Designing a minibinder against ribosome-recycling factor

The binder covered a patch of Trichlorobacter lovleyi ribosome-recycling factor made up of short strands, loops and helical turns, with a pair of neighbouring tyrosines, several small polar residues, a tryptophan and a glutamate.

Target sequence: MYKSVITEMKAHMEKSVEDLRKEYQRIRTGRASTSLLDEVKVDYYGNPSSLSQVATLAVPEPRTITITPWESKMIGPIEKAILNANLGLTPGNDGKLIRLNLPPLTEERRKEIVKGMKKMDEDHKVAVRNIRRKAIDDLKKMEKDKSITEDELKKAEKEVQTVTDSIIAKLDEILAHKEKEVMEV

Starting minibinder, the first parent sequence: SERRRRRRRRIKFLIKVLPNNMRQLKEAAEEMANGKGDPEETRKKMIKIIKYMIEAAKKLKKVLEEQ

Structure prediction before any mutation:
């Protein structure tokens, strides 16, 4: 019977882990992505076209986007379209491909991002601990009502702590991974 | 393969370019027939559209010839 309490607790804690992952996905770090160019249109034989329709887009390095037009005569029109999009990027080219280098984050901005990430992580840890507290309270009530034995309560409390420690470790890992990503930009 | 997928996307894209050029040419021809606008500018516009159609057709032919 106490297994259902632990199962429900774990499900709520896993939701908190997933919510942290989603929050971190929304952090704009200045890393290169071809999606930065989704709104750029270029004229192709009288047809407004996206860059992916006339070129191969790649991200060979964290702050570099390369654009390799299928036809080399499109280099000029593509550069012009990028400049007109006011993305704050100055394209370079070698006659065959266009290279965009995104500026690095300032140290001040980077520190602000990391600080916000650490606050999000701590808020989620607080939420996990509150979920643990409720589960413990529910288990103690079950023992008081004689739905479980004192020995079963002790086993359940150990299991609660084991699950909680695992969830906290996941939250720590998510923060460490994202922080490393931010520090490398 | 990734090469074949890219080729198919190019073909699909080029097949849409040509009908759009034809529509643009038809609109310009209607302007000329109705005496609208500057006839010399309309003639230049039509020639430019025809040039685009020729180049798009050549490009489609080249893509289809690749194996």
């Amino acid at each position: 019977m106490y297994k259902s309490v632990i199962t429900e607790m774990k499900a709520h804690m896993e939701k908190s882990v997933e919510d942290l992952r989603k929050e971190y996905q929304r952090i704009r770090t200045g890393r290169a992505s071809t999606s930065l160019l989704d709104e750029v249109k270029v004229d192709y034989y009288g047809n407004p076209s996206s860059l992916s329709q006339v070129a191969t887009l790649a991200v060979p390095e964290p702050r570099t986007i390369t654009i390799t037009p299928w036809e080399s005569k499109m280099i000029g029109p593509i550069e012009k379209a990028i400049l007109n999009a006011n993305l704050g990027l100055t394209p370079g080219n070698d006659g065959k491909l266009i290279r965009l280098n995104l500026p690095p984050l300032t140290e001040e901005r980077r520190k602000e991002i990391v600080k916000g990430m650490k606050k999000m992580d701590e808020d989620h840890k607080v939420a996990v601990r509150n979920i643990r507290r409720k589960a413990i309270d529910d288990l103690k009530k079950m023992e008081k009502d004689k739905s479980i034995t004192e020995d079963e309560l002790k086993k359940a409390e150990k299991e609660v702590q084991t699950v909680t420690d695992s969830i906290i470790a996941k939250l720590d890992e998510i923060l460490a991974h994202k922080e490393k990503e931010v520090m490398e930009v | 393969s990734e090469r074949r997928r890219r080729r198919r996307r190019r073909i699909k894209f080029l097949i849409k370019v040509l009908p759009n050029n034809m529509r643009q040419l038809k609109e310009a021809a209607e302007e000329m027939a109705n005496g609208k606008g500057d006839p010399e500018e309309t003639r230049k516009k039509m020639i430019k559209i025809i040039k685009y159609m020729i180049e798009a057709a050549k490009k489609l032919k080249k893509v289809l010839e690749e194996q």

On the binder's first helix, R6 and R10 lay against target W70, while F13, L14 and V17 gathered around target Y44. Binder N20 hydrogen-bonded to target N47, and binder N21 and Q24 to the backbone of target Y45 and G46, respectively. On the second helix, Y52, E55 and A56 met target Y45, and K59 touched target E71. All structures and effects described here were predicted by computation and judged at the interface, not measured.

1. F13L/N21G/Q24M was predicted to bind worse and was dropped. The edits replaced the binder's ring against target Y44, S49, Q53 and V54, along with the amides that bonded to the backbone of target Y45 and G46. The design could not be placed reliably, so its new contacts were unknown.

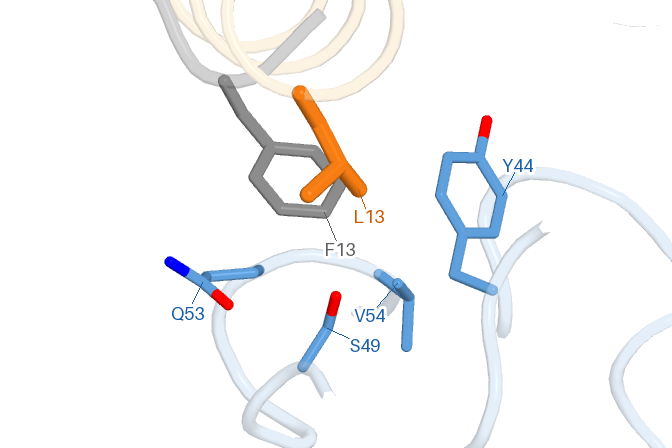
F13L beside target Y44, S49, Q53 and V54, with the old side chain gray, the new one orange and target residues blue. The close-ups each come from a single predicted structure, whose polar contacts are dashed; the text follows the consensus of the predictions, so the two can differ.

2. With F13K/Y52Q, computed binding went down, and the parent sequence stayed. Flexible polar side chains replaced the binder rings that had covered target Y44 and Y45. Lost aromatic packing was a possible cause, but the model gave no dependable arrangement to confirm it.

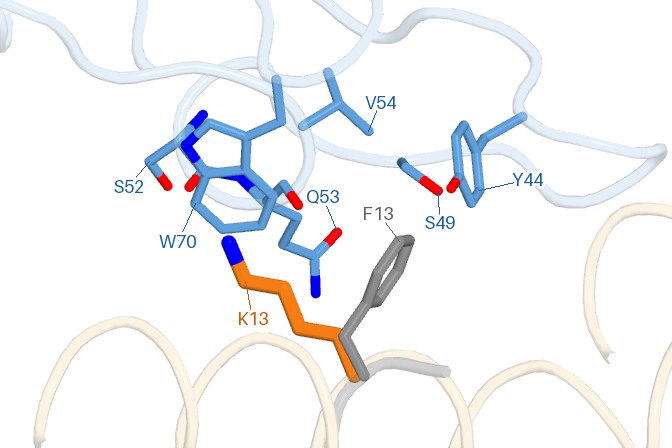
F13K laid onto the earlier design's pose, near target Y44, S49, S52, Q53, V54 and W70.

3. Predicted affinity decreased for V17I/Y52I/A56N, which was also discarded. Binder V17 had fitted against target Y44 and N47, and binder Y52 and A56 against target Y45. Larger residues at 17 and 56 may have crowded the tyrosines, although the binding geometry was uncertain.

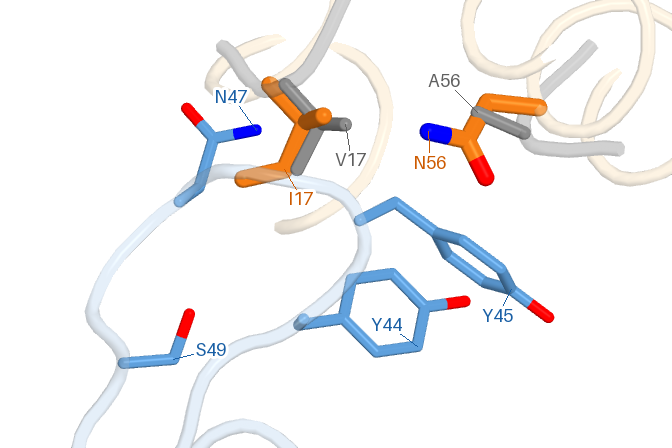
V17I and A56N with target Y44, Y45, N47 and S49.

4. F13H was predicted to bind better and became the parent sequence. The histidine gave up target V54 but kept contact with Y44 and Q53, adding hydrogen bonds to S49 and the Q53 backbone. Binder R9 also reached target W70, and binder L14 reached target Y45. A ring with polar nitrogens apparently suited this partly polar site.

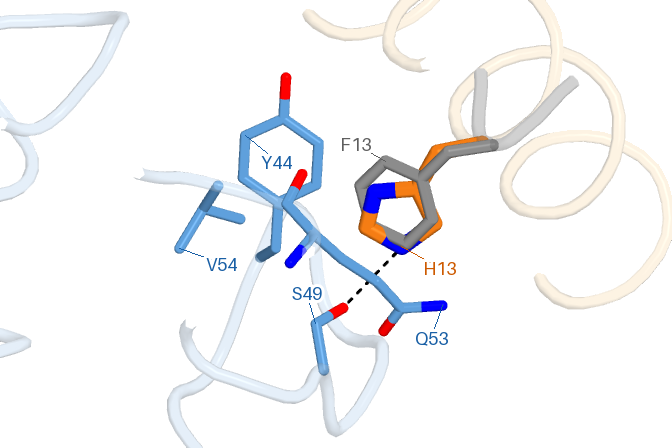
F13H among target Y44, S49, Q53 and V54.

5. N20P sent computed binding sharply down and was rejected. Proline could not supply the hydrogen bond that binder N20 made to target N47, and it probably distorted the first helix, having no backbone NH. No reliable placement emerged.

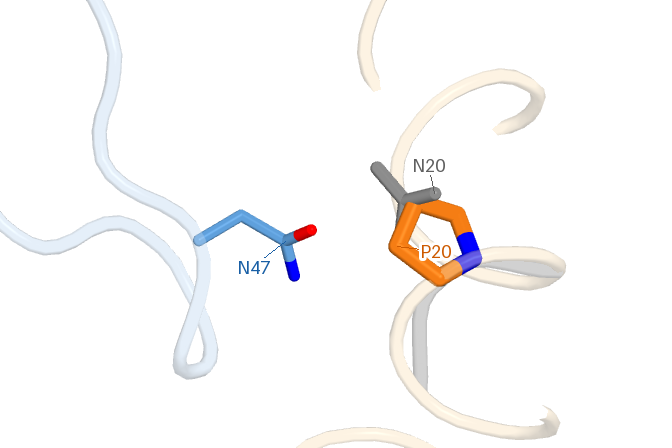
N20P laid onto the earlier design's pose, beside target N47.

6. V17L/A56K was predicted to bind much worse, leaving the parent sequence unchanged. Binder V17 had touched target N47, and binder A56 target Y45. As in design 3, both positions grew and the complex was poorly defined, suggesting limited room at one or both.

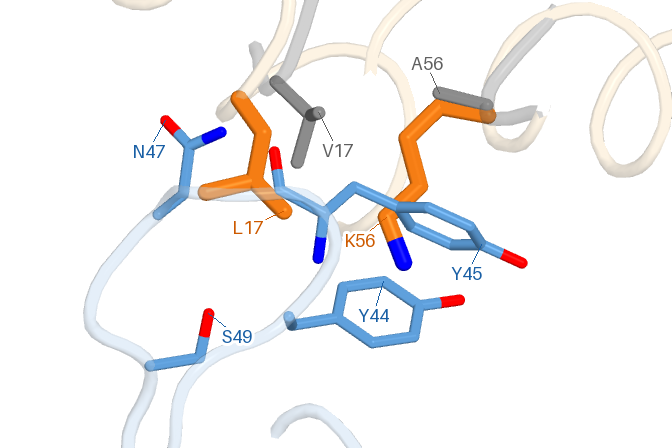
V17L and A56K laid onto the earlier design's pose, with target Y44, Y45, N47 and S49.

7. For Y52N/K59V, predicted affinity increased greatly, and both edits entered the parent sequence. Binder N52 kept target Y45 but released G46, while V59 touched target Y45 as well as E71. Binder L14 lost its Y45 contact. A compact hydrophobic valine plausibly suited the tyrosine ring better than lysine, though the edits' shares could not be separated.

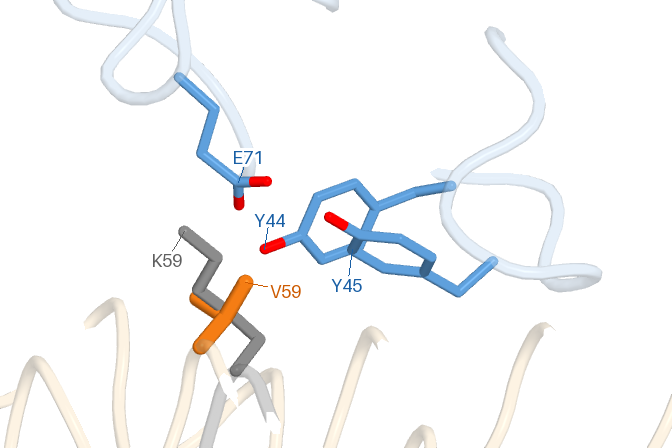
K59V with target Y44, Y45 and E71.

8. Computed binding went down with R9Q/N52T, so neither edit was kept. In the parent sequence, R9 hydrogen-bonded to the backbone of target S52, whereas the shorter glutamine made no lasting contact. Binder T52 still met target Y45, and binder H13 picked up a bond to the target Q53 backbone. Losing the arginine's reach was the more visible cost.

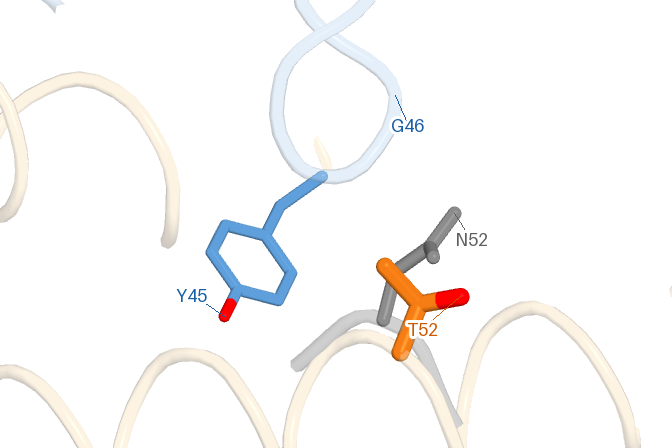
N52T near target Y45 and G46.

9. R10V/N52Y was predicted to bind far worse and was set aside. Binder V10 still touched target W70 but could not make the arginine's salt bridge to target E71. The restored Y52 again covered target Y45 and G46. The missing charge pair, the returning bulk or both could have been responsible.

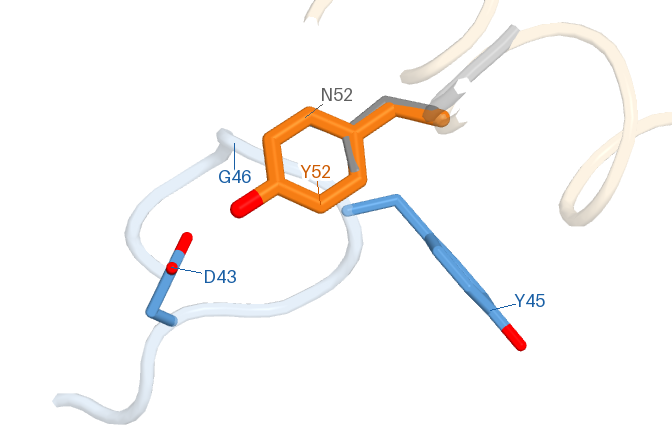
N52Y beside target D43, Y45 and G46.

10. A56G/V59A decreased predicted affinity and was not carried forward. Binder G56 only grazed target Y45, and A59 kept Y45 but lost target E71. Although binder L14 regained Y45, the trimmed side chains probably left that ring less well enclosed, and glycine may have loosened the helix.

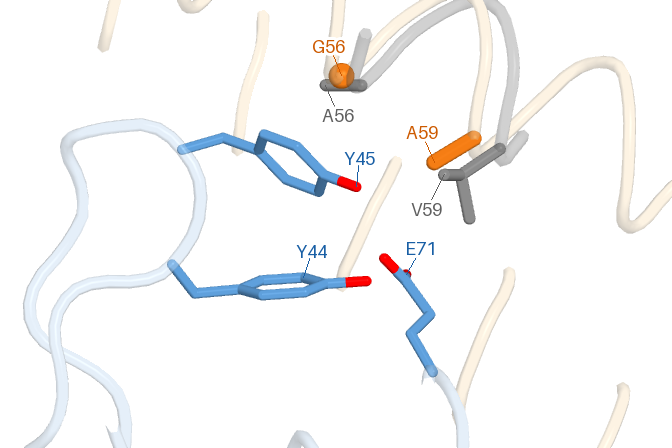
A56G and V59A with target Y44, Y45 and E71.

11. With V59W, computed binding fell steeply, and valine was retained. The tryptophan lay against target E71 and hydrogen-bonded to it, but no longer touched target Y45, and binder R10 lost its salt bridge to E71. The new bond seemed a poor exchange for the interactions lost.

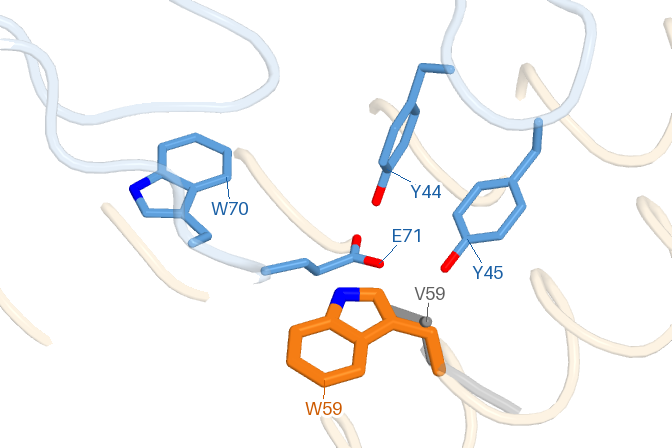
V59W near target Y44, Y45, W70 and E71.

12. R9A/N20Y/A56L was predicted to bind much worse and was dropped. Binder A9 lost the bond to target S52, and Y20 rested on target G46 and N47 without the asparagine's hydrogen bond. Binder L56 still touched target Y45, but V59 no longer did, and binder Q24 lost its bond to G46. The added bulk may have pushed these neighbours away.

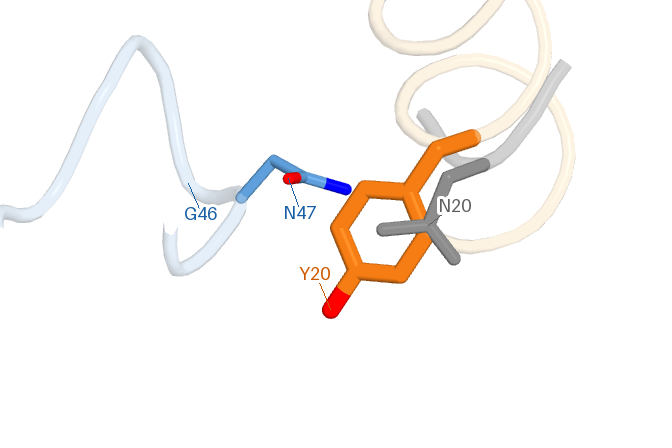
N20Y beside target G46 and N47.

13. Predicted affinity decreased with R6L/N20Y/Q24R, and the parent sequence stood. Binder L6 kept contact with target W70. Binder Y20 spread over target G46, N47 and P48, while R24 only brushed G46. Broader contact apparently did not make up for the hydrogen bonds of binder N20 and Q24.

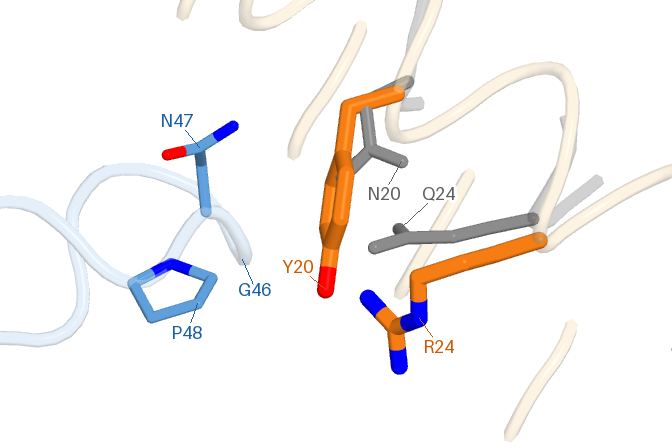
N20Y and Q24R with target G46, N47 and P48.

14. H13F/M32L brought computed binding down and was discarded. Binder F13 recovered contact with target V54 but could not hydrogen-bond to target S49. Binder position 32 had no stable target contact with either residue, so the result probably reflected the histidine's loss, in line with design 4.

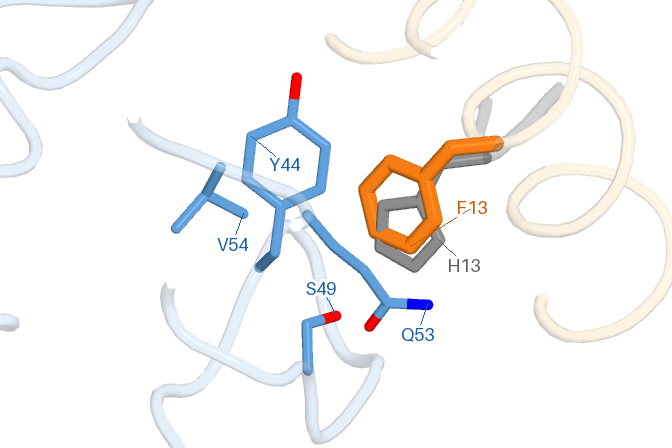
H13F among target Y44, S49, Q53 and V54.

15. R6H/R9H/Q24T was predicted to bind worse and was not kept. Binder H6 left target W70 and only skimmed T56, T24 lost the bond to target G46, and R10 lost its salt bridge to target E71. These losses seemed to outweigh binder H9 keeping the S52 bond while touching target Q53 and W70, and binder H13 bonding to the Q53 backbone.

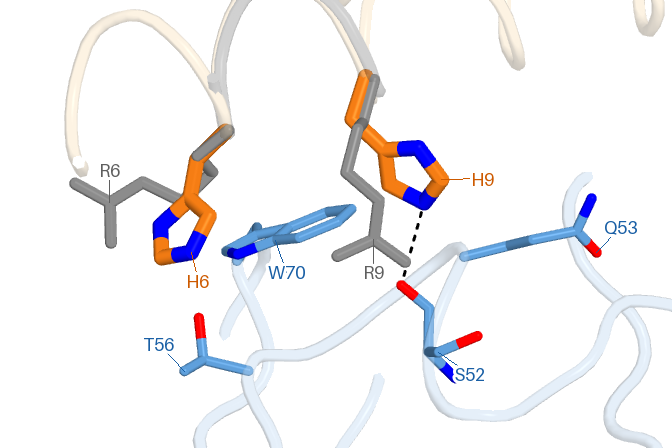
R6H and R9H near target S52, Q53, T56 and W70.

16. With R6I/E41G/K62E, predicted affinity increased, and the design became the parent sequence. Binder I6 lay against target W70 as arginine had, offering the indole a hydrophobic partner. Binder positions 41 and 62 made no persistent target contact before or after. The contacts alone did not explain the gain, and no edit could be credited individually.

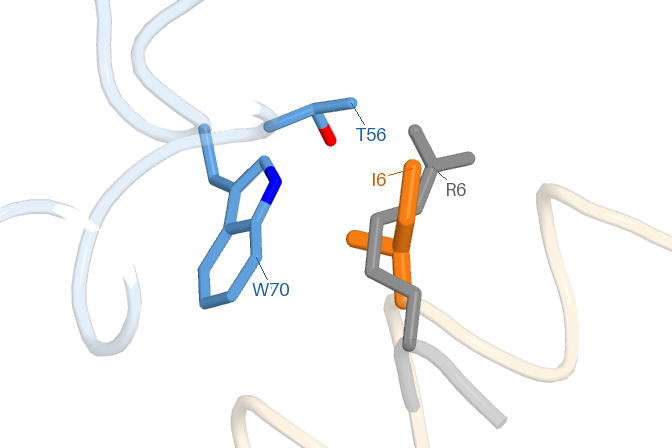
R6I with target T56 and W70.

The best design carried R6I/F13H/E41G/Y52N/K59V/K62E. It had a confidently modelled interface and was predicted to bind far better than the start.

Final sequence: SERRRIRRRRIKHLIKVLPNNMRQLKEAAEEMANGKGDPEGTRKKMIKIIKNMIEAAKVLKEVLEEQ

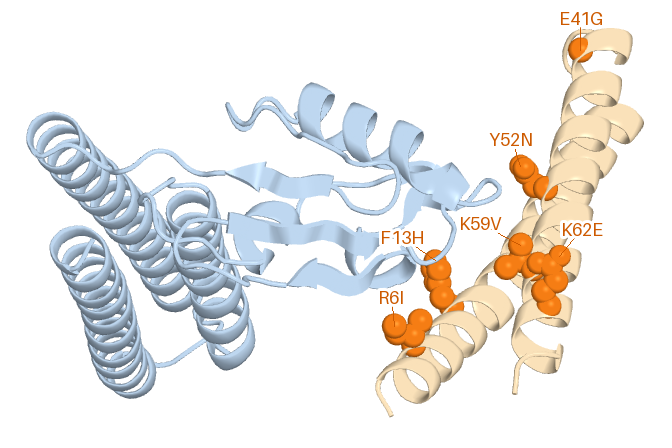
The whole final complex, with the target pale blue, the binder pale orange and side chains that differ from the start as orange spheres.

The predictions favor a binder that surrounds this target's aromatic residues while satisfying the polar groups beside them. Around target Y44, that means L14, V17 and especially histidine at binder position 13, which can also bond to target S49. Around target Y45, they favor compact N52, A56 and V59, with E55 alongside. At target W70, they favor a nonpolar contact such as I6, with long arginines at binder positions 9 and 10 reaching the target S52 backbone and E71. Binder amides N20, N21 and Q24 supply hydrogen bonds to the target's Y45 to N47 turn.

The predictions disfavor proline at binder position 20 and tryptophan at 59. Less certainly, since these edits came in combinations, they argue against enlarging 17 or 56, trimming 56 and 59, or trading the hydrogen bonds and salt bridge for bulk.